Variants of a minibinder against ribosome-binding factor A

The starting design is a helical minibinder of 91 residues that sits against ribosome-binding factor A from Microcystis. Every structure and every effect on binding described here is computed, not measured.

Target sequence: MANDRRVSRVSSLIKREVSQMLLMEIKDDRVGAGMVSVTDVDLSHDLQHAKIFVSIYGNEDAKAETMAGLKASAGFVRRELGQRIRLRRTPEVVFLEDSSLERGDRMLHLLDHIKTDRPPEDDDSEEE

Starting design: SEDDRIIEELIEKLRRRIPGLPDDETLRLVARIPLRQQKSFGPHAVTSEQLAMFIKHKFPEEMAGVSDEEIRELAEIIIEELRRYVRRLRQ

Folding the sequences together gives this model.
Amino acid sequence: MANDRRVSRVSSLIKREVSQMLLMEIKDDRVGAGMVSVTDVDLSHDLQHAKIFVSIYGNEDAKAETMAGLKASAGFVRRELGQRIRLRRTPEVVFLEDSSLERGDRMLHLLDHIKTDRPPEDDDSEEE
Amino acid sequence: SEDDRIIEELIEKLRRRIPGLPDDETLRLVARIPLRQQKSFGPHAVTSEQLAMFIKHKFPEEMAGVSDEEIRELAEIIIEELRRYVRRLRQ
Repeated sequence: MANDRRVSRVSSLIKREVSQMLLMEIKDDRVGAGMVSVTDVDLSHDLQHAKIFVSIYGNEDAKAETMAGLKASAGFVRRELGQRIRLRRTPEVVFLEDSSLERGDRMLHLLDHIKTDRPPEDDDSEEE
Repeated sequence: SEDDRIIEELIEKLRRRIPGLPDDETLRLVARIPLRQQKSFGPHAVTSEQLAMFIKHKFPEEMAGVSDEEIRELAEIIIEELRRYVRRLRQ
């Protein structure tokens, strides 16, 4: 029986692993030609369904081809998740376009520009 | 290949213009992805603003030492150089 912490942790793992797959491992040329990033993973409480939200950058033709390739790759992605994430059942995978990222990135980009651009947030120790 | 040569020349130009860029393997990805998109969908398939947003979201840790303004400059240089190259290939 999953709880909110487990759902959140597994969602984060799925997001990380799928992001790596999109960069390096999916062989569909339509995905390889696209500029795509995973923006969010909405995992059901029973861990059986994962909605993987993506932002796709490019013109309308590029977006359409990338989404088609992602949909064709869902089975491969599910299989790879099953090998990388130890769950009793691998969730079904659906790719959905996150059109709010296109609008939200412009809003967040504006906010970052206005608020601050040099927070030493996580690297007070730096690598040195 | 000519793609590889253009990407290596682009990385060298980027390093002269922007200090603190990540390793060459990251820069090759950052350049090769939009190159593939421009070859598939034309030299104007992606804007420099879109590339900058993509880089920031896809490689946030690799770009941690690079300011948002430097990421925008990086993206502008990449897009313009690749557009020139791809136009040459398509003519």

The binder meets the target mainly through helices 2 and 3. Its I33, Q37, V46, L51 and F54 gather around M35 on a target strand, while its L29, K58 and F59 cover L23 on a target helix. Binder F41 rests on another target helix, and the loop after it pairs with the backbone of target N59. Each variant mutates the working design, the best binder so far, and is compared with it.

R36Q changes a helix 2 arginine that only grazes target G32 and A33. The mutation is predicted to weaken binding and is dropped. The variant has no reliable pose, and the arginine's faint contacts do not explain the loss.

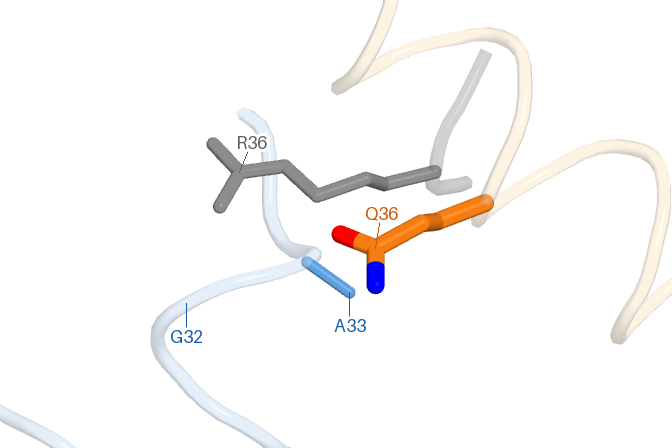
R36Q beside target G32 and A33, with the old side chain in gray, the new one in orange and target residues in blue. In every panel, a dashed line is a polar contact in that particular model; the description keeps to bonds found in a majority of the models.

F54W enlarges a helix 3 ring that lies against target M35, V36 and Y57. The modelled interaction gets stronger, and this becomes the working design. Tryptophan keeps all those partners and adds a hydrogen bond to the backbone of target V36. The likely advantage is the indole NH, a donor that phenylalanine lacks.

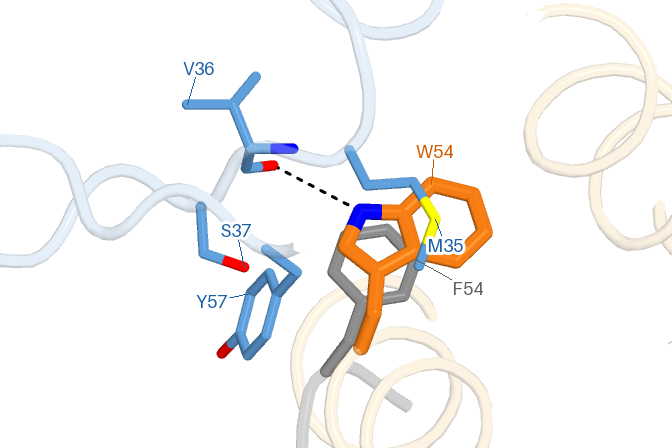
F54W with target M35, V36, S37 and Y57.

F41K puts lysine in place of the helix 2 phenylalanine resting on target D61, A62 and E65. It is computed to be strongly unfavorable, with no dependable pose, so F41 stays. Although the acidic neighbors might seem to invite a positive charge, the patch probably favors a broad ring covering the alanine and the carbon portions of the acidic side chains.

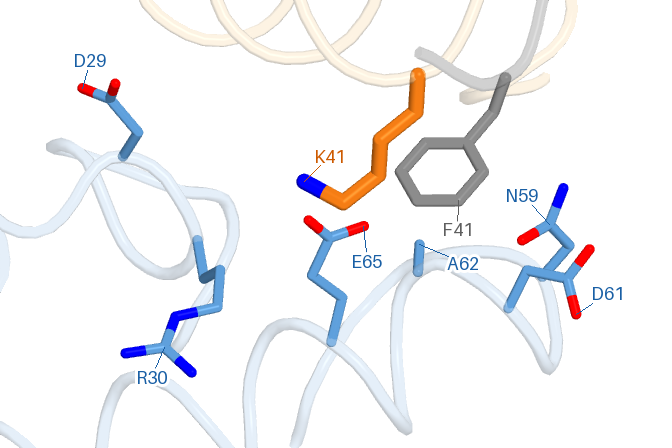
F41K among target D29, R30, N59, D61, A62 and E65.

S40R lengthens a helix 2 serine that has no consistent contact with the target. It is predicted to strengthen binding and is carried forward. The arginine lies along target R30 and A33 and forms a salt bridge with target E65, apparently reaching surface and charge that serine cannot.

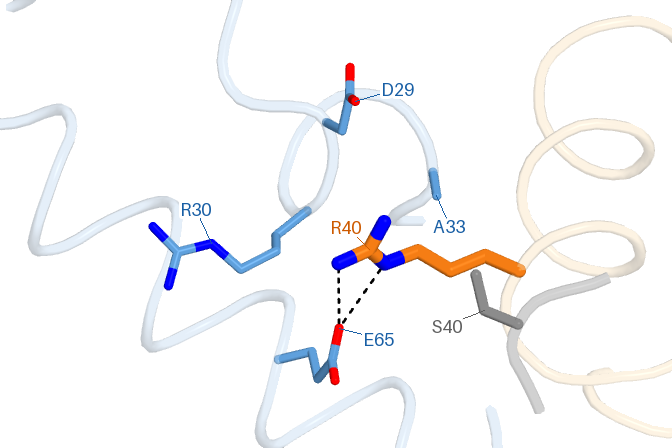
S40R with target D29, R30, A33 and E65.

H57T alters a helix 3 histidine that, in the working design, just brushes target S37 and Y57. Predicted binding is essentially unchanged, and the histidine remains. Threonine makes a hydrogen bond to target S37, which may do little more than replace bonds to water.

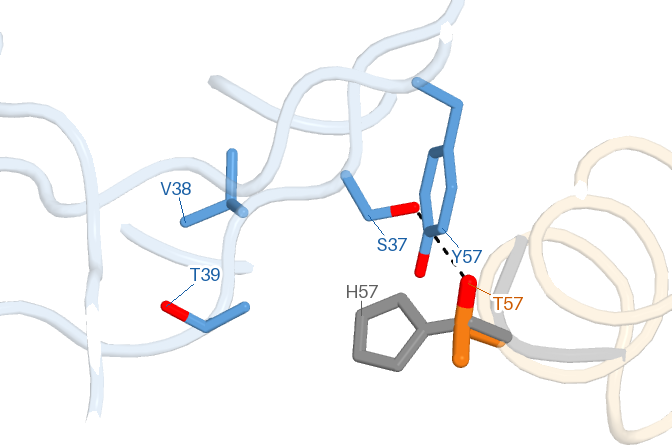
H57T near target S37, V38, T39 and Y57.

R36W returns to the helix 2 arginine, which now rests against target A33. The modelled interaction gets weaker, and R36 is retained. Tryptophan touches the same alanine, so the contacts offer no clear cause. Since glutamine and tryptophan both fall short, arginine's charge or flexible length may matter.

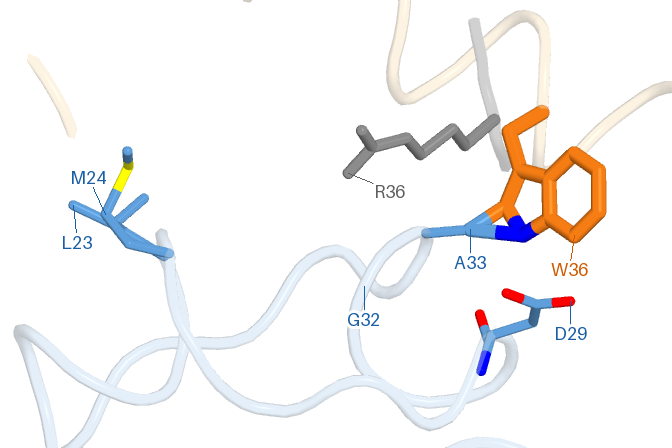
R36W with target L23, M24, D29, G32 and A33.

Q50H replaces a helix 3 glutamine lying against target Y57 and G58. The mutation is computed to be unfavorable and is set aside. Histidine has the same partners, leaving the loss unexplained, though a rigid ring may adapt less well to the start of this target loop.

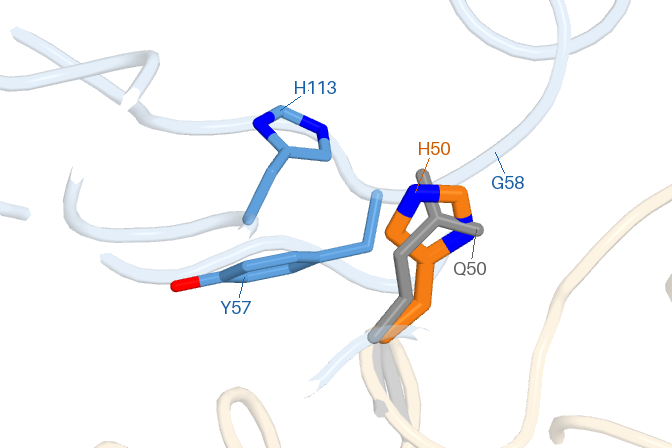
Q50H near target Y57, G58 and H113, with the old binder overlaid on the new pose.

Q37W changes a helix 2 glutamine that touches target M35 and hydrogen bonds to the backbone of target Y57. This is predicted to weaken binding, so Q37 stays. Tryptophan contacts target G34, M35 and A62, but the glutamine's hydrogen bond disappears, as does the one from binder W54 to target V36. The added bulk seems to disturb polar contacts worth more than the new packing.

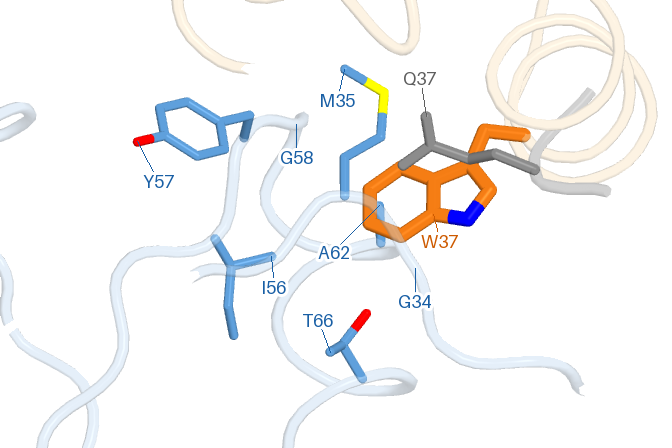
Q37W among target G34, M35, I56, Y57, G58, A62 and T66.

A45L and K58I come together. Binder A45, in the loop, shares a backbone hydrogen bond with target N59. Binder K58, on helix 3, touches target L23 and hydrogen bonds to the backbones of target S19 and V36. The modelled interaction gets much weaker, and neither mutation is kept. No trustworthy pose emerges, and this variant cannot separate the two effects.

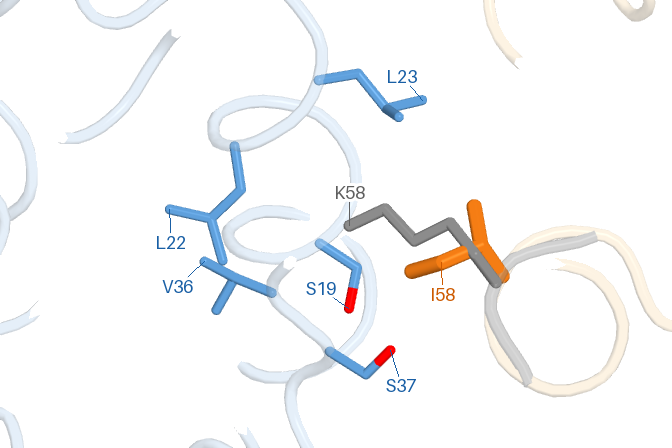
K58I near target S19, L22, L23, V36 and S37, with the variant overlaid on the earlier design's pose.

H57W places a larger ring where the binder's histidine lightly touches target S37 and Y57. It is computed to be unfavorable and is dropped. Tryptophan makes only the same glancing contacts, which do not account for the loss. With threonine tolerated here, the position may simply have little use for bulk.

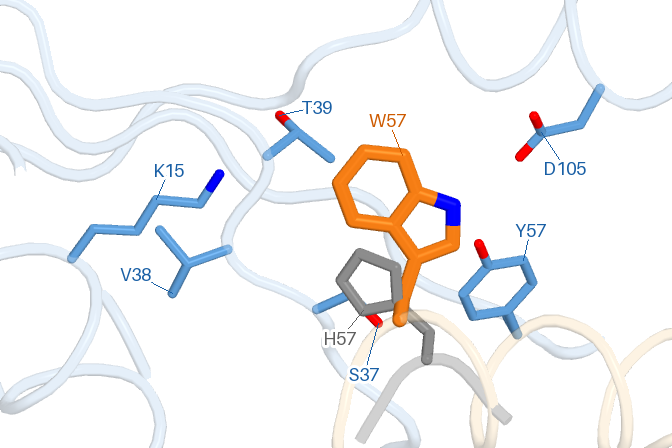
H57W with target K15, S37, V38, T39, Y57 and D105.

A45K changes only the loop alanine whose backbone pairs with target N59. It is predicted to weaken binding greatly, and A45 remains. The variant cannot be placed on the target with confidence. Lysine has the same backbone groups as alanine, so its size or charge probably interferes with the loop's shape or close approach.

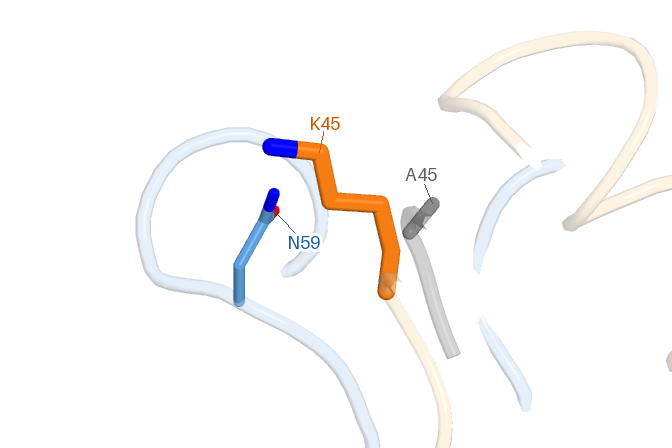
A45K beside target N59.

K58V and G65R are made as a pair. Binder K58 still contacts target L23 and the backbones of target S19 and V36, while binder G65 sits in a loop with no lasting target contact. The pair is computed to be favorable, and both enter the working design. Valine gives up the lysine's hydrogen bonds and sits against target L23 and S37; the arginine finds no steady partner. Removing a long, charged side chain from a partly nonpolar site may help, but neither mutation can be credited alone.

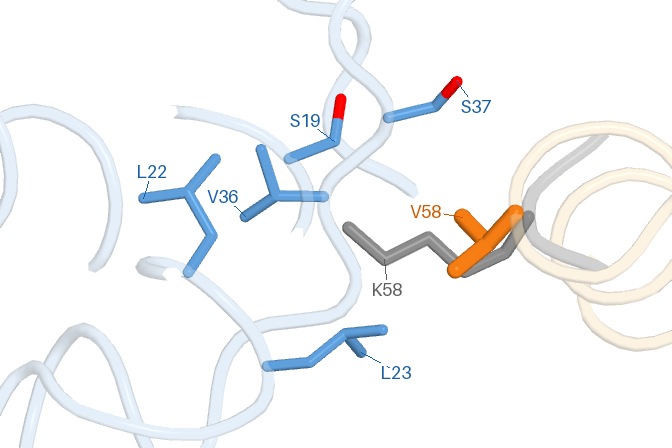
K58V with target S19, L22, L23, V36 and S37.

V58A trims the new helix 3 valine, which touches target L23 and S37. The modelled interaction gets stronger, and alanine is carried forward. It only skims target L23, V36 and S37, but binder L29 gains contact with target M24, and binder I33 with target L23. A smaller side chain here seems to let helix 2 settle closer to the target.

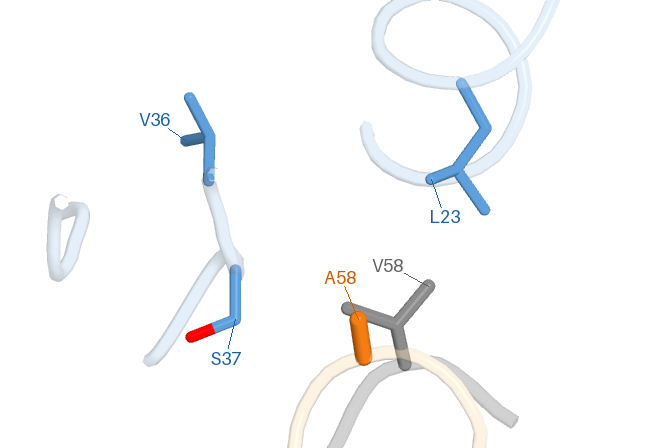
V58A beside target L23, V36 and S37.

I33E and A45L are combined. Binder I33, on helix 2, lies against target L23 and M35, and binder A45 holds its backbone bond to target N59. The pair is computed to be highly unfavorable, gives no reliable pose and is discarded. Burying a carboxylate between leucine and methionine is probably costly. However, every variant that enlarges binder A45 fares badly, so the glutamate's share is unknown.

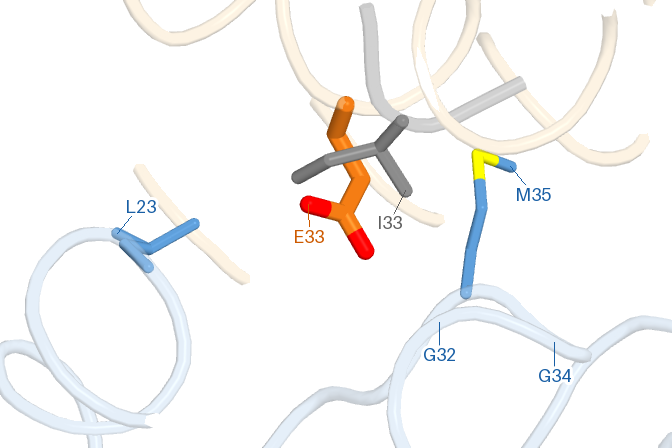
I33E with target L23, G32, G34 and M35.

R40H replaces the helix 2 arginine that rests on target A33 and forms a salt bridge with target E65. It is predicted to weaken binding, and R40 stays. Histidine keeps the alanine contact but offers the glutamate only a hydrogen bond. Binder I33 also loses target L23, and binder R36 loses target A33. As with serine, the shortfall likely lies in reach and charge.

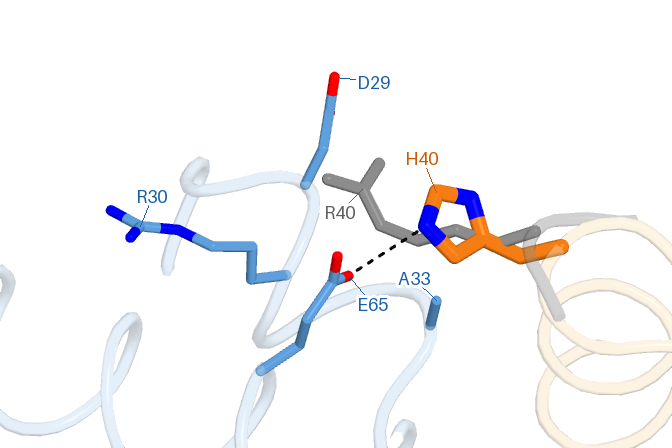
R40H with target D29, R30, A33 and E65.

W54M changes the helix 3 tryptophan that covers target M35, V36 and Y57 and hydrogen bonds to the V36 backbone. The modelled interaction gets far weaker, and W54 is retained. The variant has no convincing pose. Methionine is hydrophobic but lacks both the ring and the donor; read alongside phenylalanine, this suggests that the site rewards flat packing combined with a hydrogen bond.

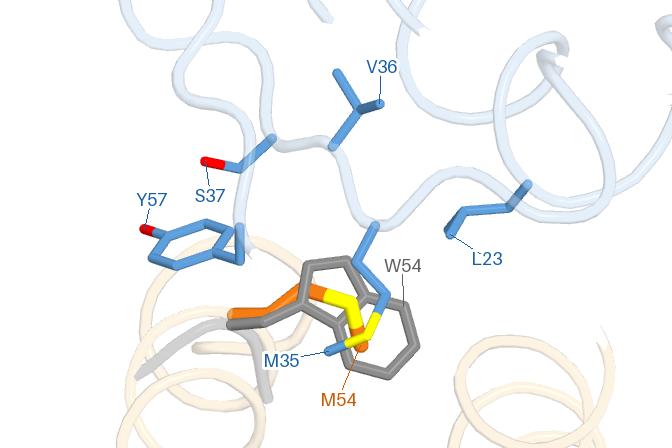
W54M near target L23, M35, V36, S37 and Y57, with the variant overlaid on the earlier design's pose.

The best design overall carries S40R, F54W, K58A and G65R relative to the start. It is predicted to bind far more strongly than the starting design, and its interface is modelled with confidence.

Final design: SEDDRIIEELIEKLRRRIPGLPDDETLRLVARIPLRQQKRFGPHAVTSEQLAMWIKHAFPEEMARVSDEEIRELAEIIIEELRRYVRRLRQ

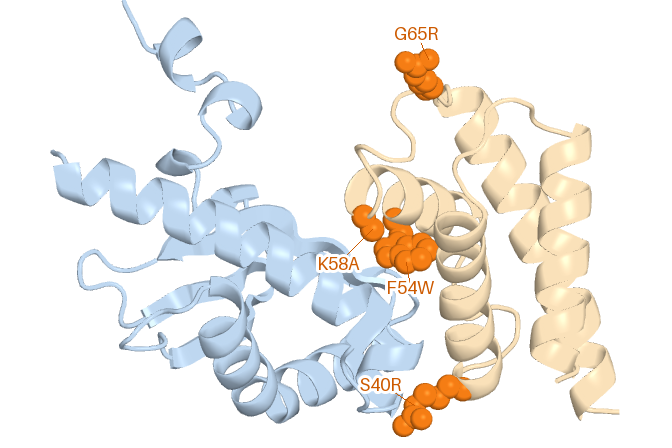
The whole final complex, with the target in pale blue, the binder in pale orange and side chains that differ from the start as orange spheres.

Against this target, the predictions favor a nonpolar binder face of L29, I33, V46, L51, W54 and F59 spread over target L23, M24 and M35. Hydrogen bonds to the target backbone accompany that packing: binder W54 to V36, binder Q37 to Y57, binder Q50 to G58 and binder A45 to N59. At the target's acidic helix, they favor an aromatic ring at binder position 41 and a long, positive side chain at 40 that reaches target E65. Binder position 36 does best with arginine, and positions 45 and 58 with alanine. Position 57 accepts histidine or threonine, and the contribution of R65 is unresolved.

The predictions argue against tryptophan at binder positions 36, 37 and 57, histidine at 40 and 50, giving up the rings at 41 and 54, and enlarging position 45. A charge at 33 is also suspect, though it is not tested alone. Added size is favored where it reaches a specific partner, as at 40 and 54, while a small residue at 58 appears to leave room for the rest of the face to pack.